The starting design is a 66-residue minibinder that lays its second and third helices against a largely helical surface of WD repeat-containing and planar cell polarity effector protein fritz homolog, from Euteleosteomorpha. All structures and shifts in binding described here come from computation, not experiment.

Target sequence: ALSGGQLGPGELLQQRLRCGQVDQALGILGAMEWSTMGTECYRALTSVTDYLLRLELDQTREAQLEAALGVFYVPPRPLSDSVVLEYRGPISKYARRFFHHLLRHQRFEKAFLLAVDIGARDLFMV

Starting binder: QDELEELLEDFKELKSSSSQPFFNEFLDDIIEFVKEQIKKGDYSEEFVKQLVKFYNFYEEFIEKNQ

Computed backbone of the complex, before any changes:
């Protein structure tokens, strides 16, 4: 049956989020390939970050948000220039929401490190 | 209150010395945050100390990237 067939990683990730299984969703996100599935990676990243940003920030969710955004800002393998140029604008909106949450929770060192990660990518592009 | 207003001016001066557009957007966010805290009066000595530390990290980073 179609529901028992081959779910794509993006669909599986959304299923994990609906069940509140954030760490499993992050695992899927980290395994996805931006070079072939850029749009799906973007949707996955924004789904995870949006889910977490709607919740009150705590130590666990802070780490999870760092992991999610790290897929784009500190990737284990370099992202192509075209992927960075296409998605950095839209993704920065989520990174700025996280930044505001960090400020409100007086997590200034983490907020600084986030800004450095974003700024480093901007400095390379400017 | 005077300390936080001083920090606000420090962040504004830091923004004026920076040439990086996206980096300046985060400084704008910081400036608005500090203005909100001044208006609410919701801060402690520890908050101010942590914010000074944040300013120093940010200033150092900008100097290294000028």
């Amino acid at each position: 049956a179609l529901s028992g067939g081959q779910l794509g990683p993006g669909e599986l990730l959304q299923q994990r989020l609906r069940c509140g299984q954030v760490d499993q969703a992050l695992g899927i996100l980290g395994a996805m390939e931006w070079s072939t599935m850029g749009t799906e990676c973007y949707r996955a990243l924004t789904s995870v970050t949006d889910y977490l940003l709607r919740l009150e920030l705590d130590q666990t969710r802070e780490a999870q948000l760092e992991a999610a955004l790290g897929v784009f800002y500190v990737p284990p393998r370099p992202l192509s220039d075209s992927v960075v140029l296409e998605y950095r604008g839209p993704i920065s909106k989520y990174a700025r929401r996280f930044f505001h949450h960090l400020l409100r929770h007086q997590r200034f060192e983490k907020a600084f490190l986030l800004a450095v990660d974003i700024g480093a990518r901007d400095l390379f592009m400017v | 209150q005077d300390e936080l207003e001083e920090l606000l001016e420090d962040f504004k001066e830091l923004k004026s010395s920076s040439s990086q557009p996206f980096f300046n957007e985060f400084l704008d966010d910081i400036i608005e945050f500090v203005k909100e805290q001044i208006k609410k009066g919701d801060y402690s000595e520890e908050f101010v100390k942590q914010l000074v530390k944040f300013y120093n990290f940010y200033e150092e980073f900008i100097e290294k990237n000028q």

Binder helix 2 sets F26 and I30 against target F99, while its E25 and D29 form salt bridges with target R96. Helix 3 covers target F108 and F112, mostly with aromatic side chains. Throughout, residues numbered up to 66 are the binder's and higher numbers are the target's. Each variant is made from, and compared with, the best design so far, called the template.

The first variant combines F26→M and F47→N. In helix 2, F26 touches target R96, F99, A115 and I118; in helix 3, F47 rests on Q106 and F108. Predicted affinity falls, and the template stands. M26 keeps only F99 and A115, N47 keeps only F108, and binder F54 and Y58 also lose contacts. Looser packing along both helices may be responsible, though the two changes cannot be separated.

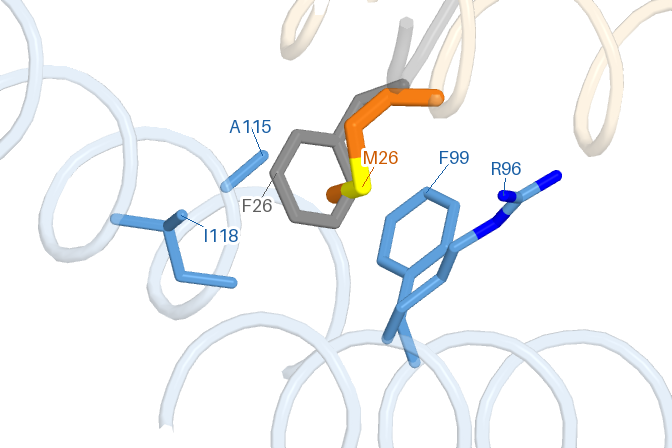
F26→M beside target R96, F99, A115 and I118, with the old side chain gray, the new one orange and target residues blue. The close-ups each come from a single predicted structure, whose polar contacts are dashed; the text follows the consensus of the predictions, so the two can differ.

F33→Y and F61→Y each add a hydroxyl to a ring, the first against target L103 and F108, the second against F112 and V116. The pair is predicted to be advantageous and enters the template. Both tyrosines keep those partners, and Y33 also reaches R104. Elsewhere, binder F23 gains V116 and F57 gains E109, while D29 loses its salt bridge. Tyrosine plausibly suits the edges of a hydrophobic patch, preserving ring packing while offering a polar tip.

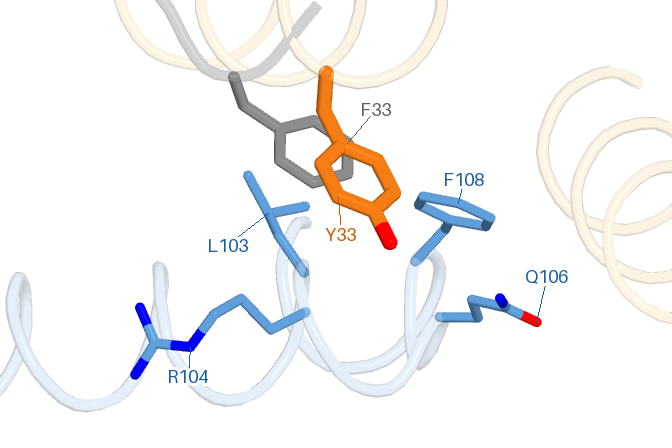
F33→Y with target L103, R104, Q106 and F108.

F22→L, Y33→R and F54→P replace three rings. F22 lies on target I118, G119 and D122, Y33 on L103, R104 and F108, and F54 on F108, E109 and F112. Predicted affinity falls sharply, and the variant is dropped. No reliable bound arrangement emerges. Proline probably distorts helix 3, and arginine may be unwelcome near target R104, but neither effect is isolated.

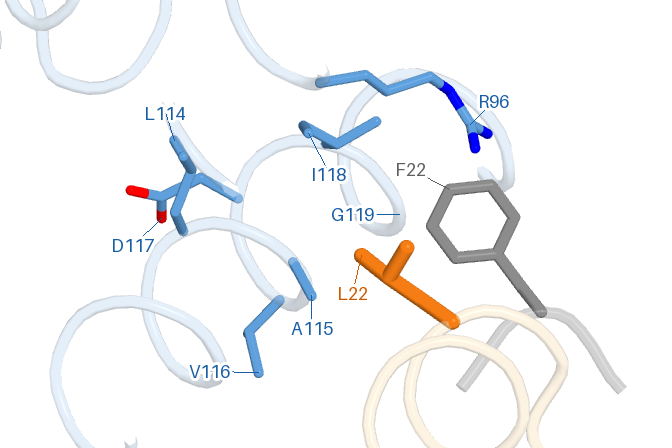
F22→L overlaid on the template's pose, near target R96, A115, I118 and G119.

Two acidic residues are exchanged in E25→R and E46→Y. E25 forms a salt bridge with target R96, whereas E46, in helix 3, only grazes Q106. The combination is predicted to be damaging and is not kept. R25 puts a positive charge close to R96, and Y46 finds no lasting partner. Turning attraction into repulsion is the likeliest explanation.

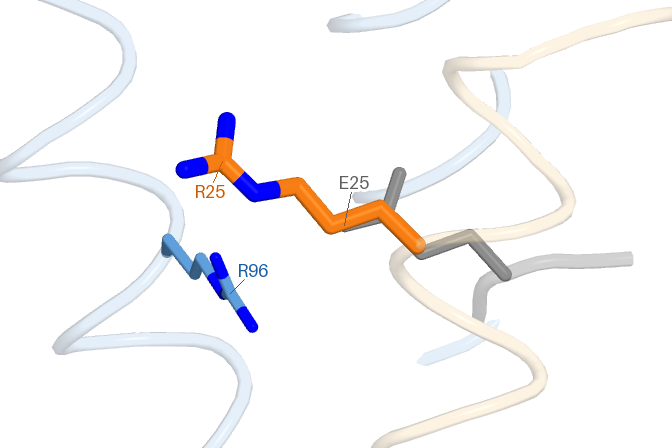
E25→R next to target R96.

The next variant carries F23→I, at a helix 2 position touching target A115 and V116, and F57→L, at a helix 3 position touching E109, F112 and L113. Predicted affinity rises, making this the template. I23 merely brushes A115 and L57 retains only F112. However, binder D29 regains its salt bridge with R96, I30 shifts from L103 to F99, and Y33 forms a hydrogen bond to the L103 backbone. The smaller side chains may let the rest of the interface settle more favorably.

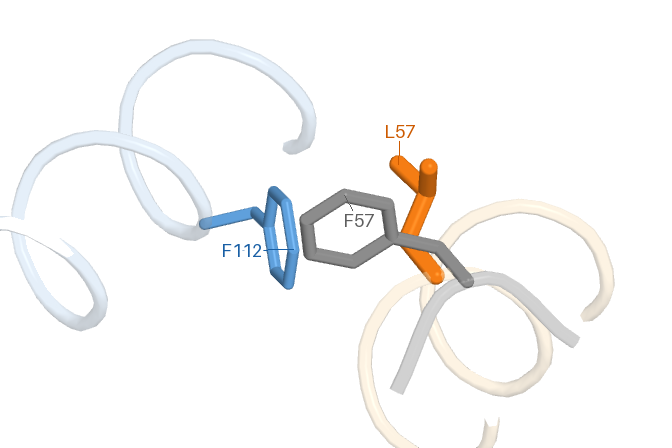
F57→L beside target F112, with the earlier binder overlaid on the new pose.

D29→G comes together with Y61→F. D29 pairs with target R96 and leans on F99, while Y61 covers F112 and V116. These changes are predicted to be severely damaging, so the template stays. The binder can no longer be placed with confidence. Since F61 was present in the starting complex, suspicion falls on glycine, which removes the side chain at 29 and tends to destabilize helices.

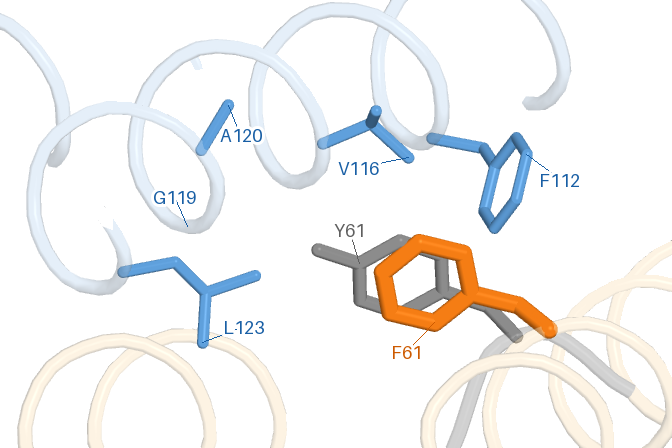
Y61→F overlaid on the template's pose, with target F112, V116, G119, A120 and L123.

F22→I alone replaces a helix 2 ring that now contacts target I118 and D122. It is predicted to be tolerated, with no clear gain, and F22 remains. Isoleucine touches the same two residues, suggesting that a branched hydrophobic side chain can do the ring's job in this template.

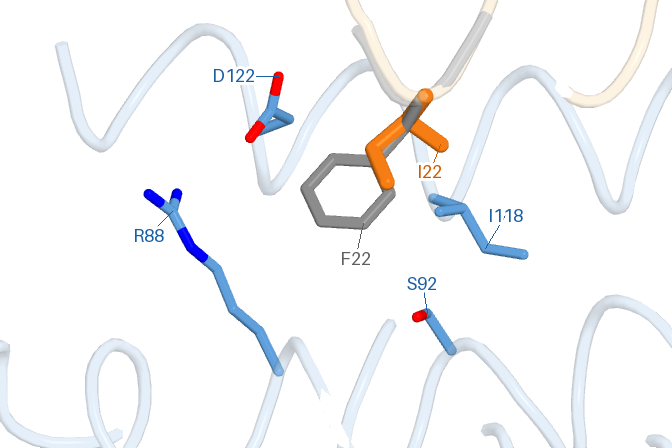
F22→I among target R88, S92, I118 and D122.

F22→W enlarges that same ring beside I118 and D122, and E25→M replaces a glutamate now only in glancing contact with target R96. Predicted affinity is essentially unchanged, and neither is adopted. W22 keeps D122 and lies against G119 rather than I118, while M25 rests along R96. Both positions seem to allow some variety.

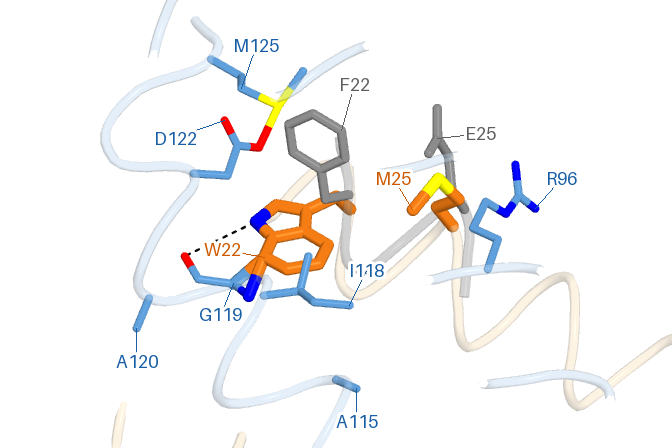
F22→W and E25→M with target R96, I118, G119 and D122.

Another variant joins F22→K and E25→W with F54→Y. F22 meets target I118 and D122, E25 skims R96, and F54 nestles among L103, F108, A111 and F112. Predicted affinity decreases steeply, and the template is retained. K22 makes no stable contact, Y54 loses L103 and A111, and binder F26 loses R96, although W25 touches R96 and I118 and hydrogen-bonds to D122. A charge at 22 or a hydroxyl in the nonpolar hollow around 54 could account for the loss.

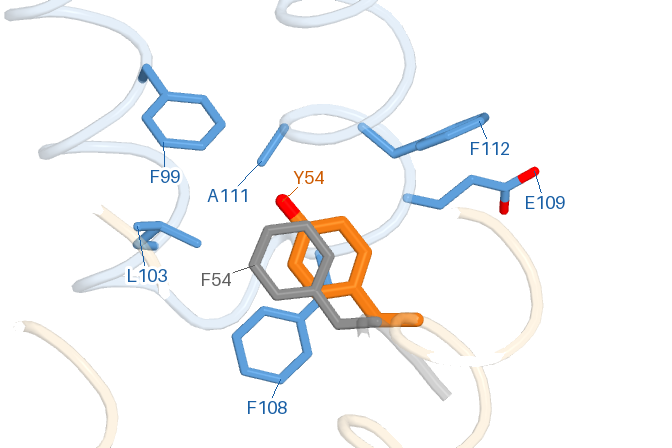
F54→Y amid target F99, L103, F108, E109, A111 and F112.

E25→Q, F26→W and Y58→F are tried together. E25 sits at the fringe of target R96, F26 spans R96, F99, A115 and I118, and Y58 in helix 3 contacts F112 and A115. Predicted affinity increases, and all three are carried forward. Q25 settles against R96, W26 and F58 keep their predecessors' partners, and binder F22 loses I118. Removing a hydroxyl from nonpolar surroundings at 58 may help, but such similar contacts do not reveal which change matters.

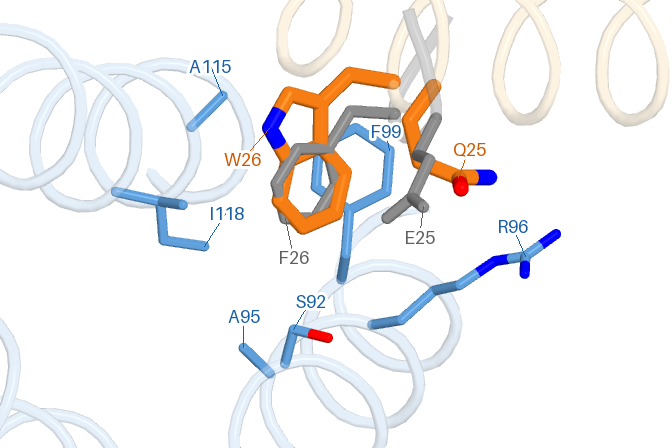
F26→W and E25→Q with target R96, F99, A115 and I118.

W26→A cuts the new tryptophan back to a methyl group, removing the ring that touches target R96, F99, A115 and I118. This single change is predicted to be advantageous and gives the new template. A26 touches only F99, but binder F22 now reaches R96 and A115, giving up G119, and P21 gains D122. The small residue apparently makes room for F22, one helical turn away, to take over much of the vacated surface.

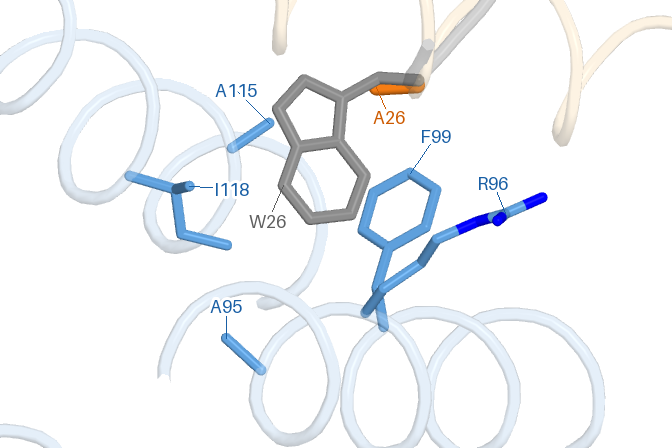
W26→A with target A95, R96, F99, A115 and I118.

Q25→N shortens the amide side chain lying against target R96. Predicted affinity holds about level, so Q25 stays. N25 still contacts R96, which suggests that the exact length of a neutral amide matters little here.

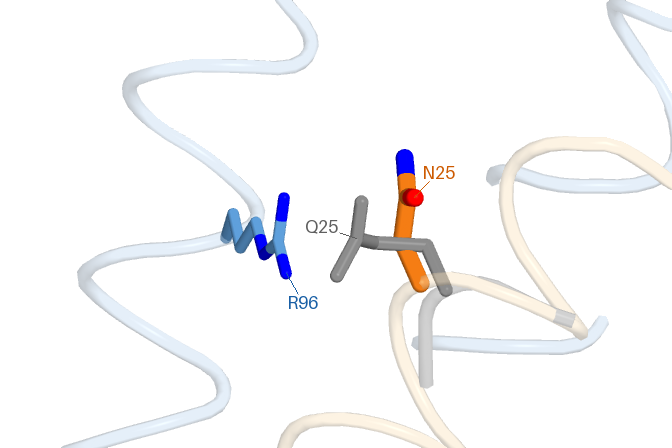
Q25→N beside target R96.

Q20→L alters a loop residue touching target L123, while Q50→M and Y61→V alter helix 3, where Q50 meets F108 and Y61 meets F112 and V116. The set is predicted to be strongly damaging and is discarded. M50 adds F112 and binder E36 gains a salt bridge with R104, but L20 and V61 have no persistent contacts, and P21 and I23 lose their hold on D122 and A115. That end of the interface probably loosens, perhaps partly because valine lacks the ring's reach.

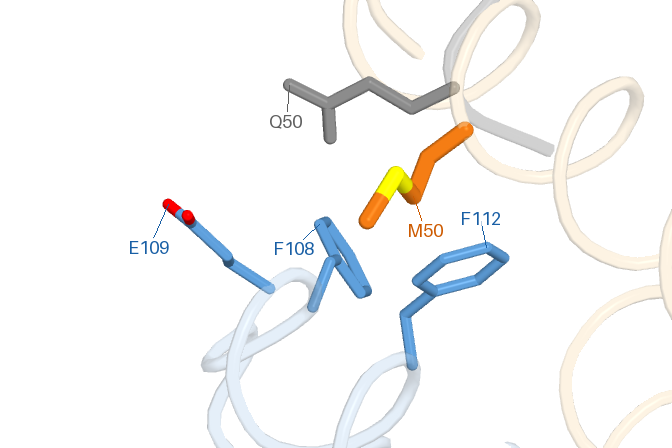
Q50→M near target F108, E109 and F112, with the earlier binder overlaid on the new pose.

A26→E and F54→L change a residue resting on target F99 and one enclosed by L103, F108, A111 and F112. Predicted affinity decreases, leaving the template as it is. E26 forms a salt bridge with R96 and touches F99 and A115, but the contacts that binder F22 and P21 gained with A26 disappear. L54 misses L103 and A111. The new ion pair seems not to make up for displacing F22, underfilling the hollow at 54, or both.

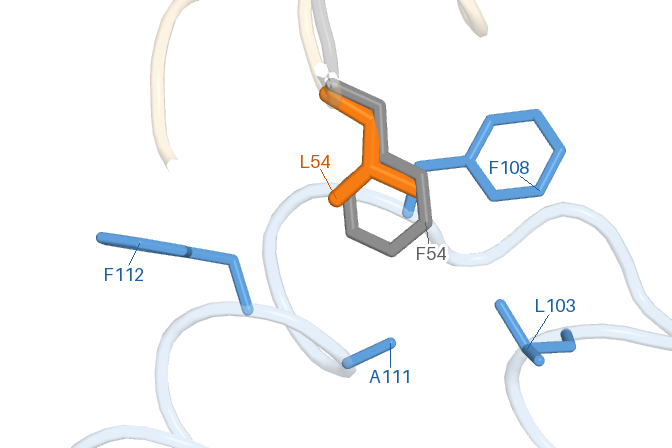
F54→L with target L103, F108, A111 and F112.

F22→M, Q25→E and D28→E all lie in helix 2. F22 contacts target R96, A115 and I118 and makes a backbone hydrogen bond with D122, Q25 touches R96, and D28 has no regular partner. Predicted affinity falls a long way, and none is kept. With no dependable pose, the cause is uncertain. Earlier templates accommodated E25, so one possibility is that the ring at 22 matters more once residue 26 is small.

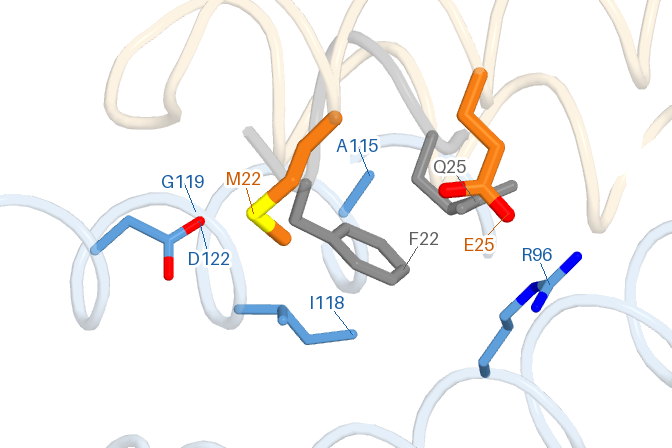
F22→M and Q25→E overlaid on the template's pose, with target R96, A115, I118, G119 and D122.

I30→K replaces a helix 2 residue lying on target F99 and L103, and L57→I reshapes one lying on F112. The variant is predicted to be highly damaging and is set aside. Its position on the target is unresolved. Burying a lysine charge against nonpolar residues is the more likely cause, although isoleucine's different branching could also disturb helix 3.

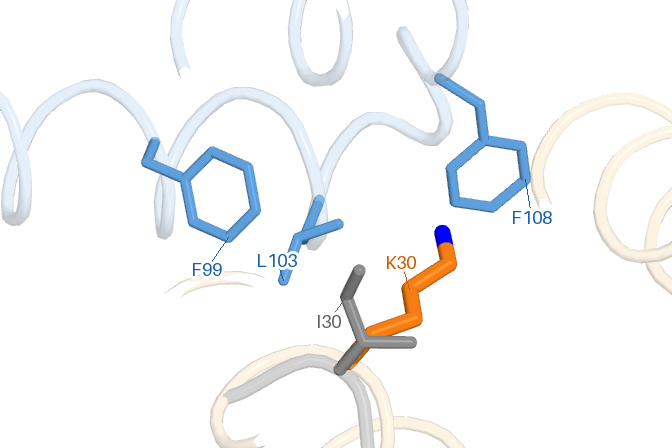
I30→K overlaid on the template's pose, with target F99, L103 and F108.

The best design overall is the template produced by W26→A. Relative to the start it carries F23→I, E25→Q, F26→A, F33→Y, F57→L, Y58→F and F61→Y. Its predicted affinity is far higher, and its interface is modelled with confidence.

Final binder: QDELEELLEDFKELKSSSSQPFINQALDDIIEYVKEQIKKGDYSEEFVKQLVKFYNLFEEYIEKNQ

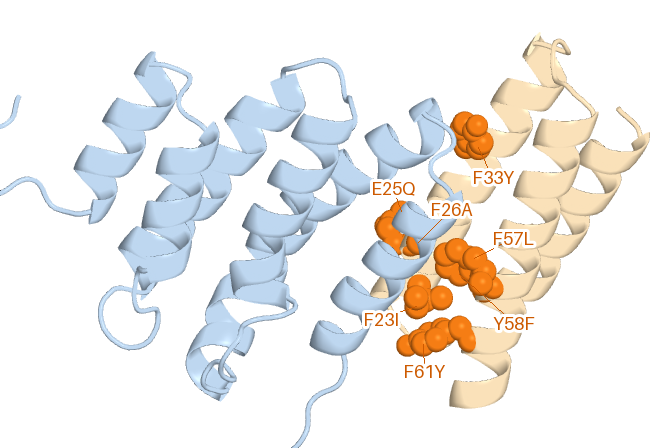
The final complex, with the target pale blue, the binder pale orange and side chains that differ from the start as orange spheres.

The predictions favor a binder that covers the target's hydrophobic stretch of F99, L103, F108, F112, A115 and V116 with two intact helices. On helix 3, that means phenylalanine at 47, 54 and 58, leucine at 57 and an aromatic ring at 61. On helix 2, it means phenylalanine at 22 with alanine at 26 to leave it room, aliphatic residues at 23 and 30, and tyrosine at 33 to reach the L103 backbone. Around target R96, they favor aspartate at 29 and a neutral amide at 25.

Disfavored variants put positive charge at 22, 25, 30 or 33, glycine or proline within the helices, glutamate at 26, valine at 61, or another residue in place of F54. Each of these came with other changes, so the individual warnings are inferences. The only predicted gain traced to a single change is alanine over tryptophan at 26, where a smaller side chain appears to let a neighbor fit better.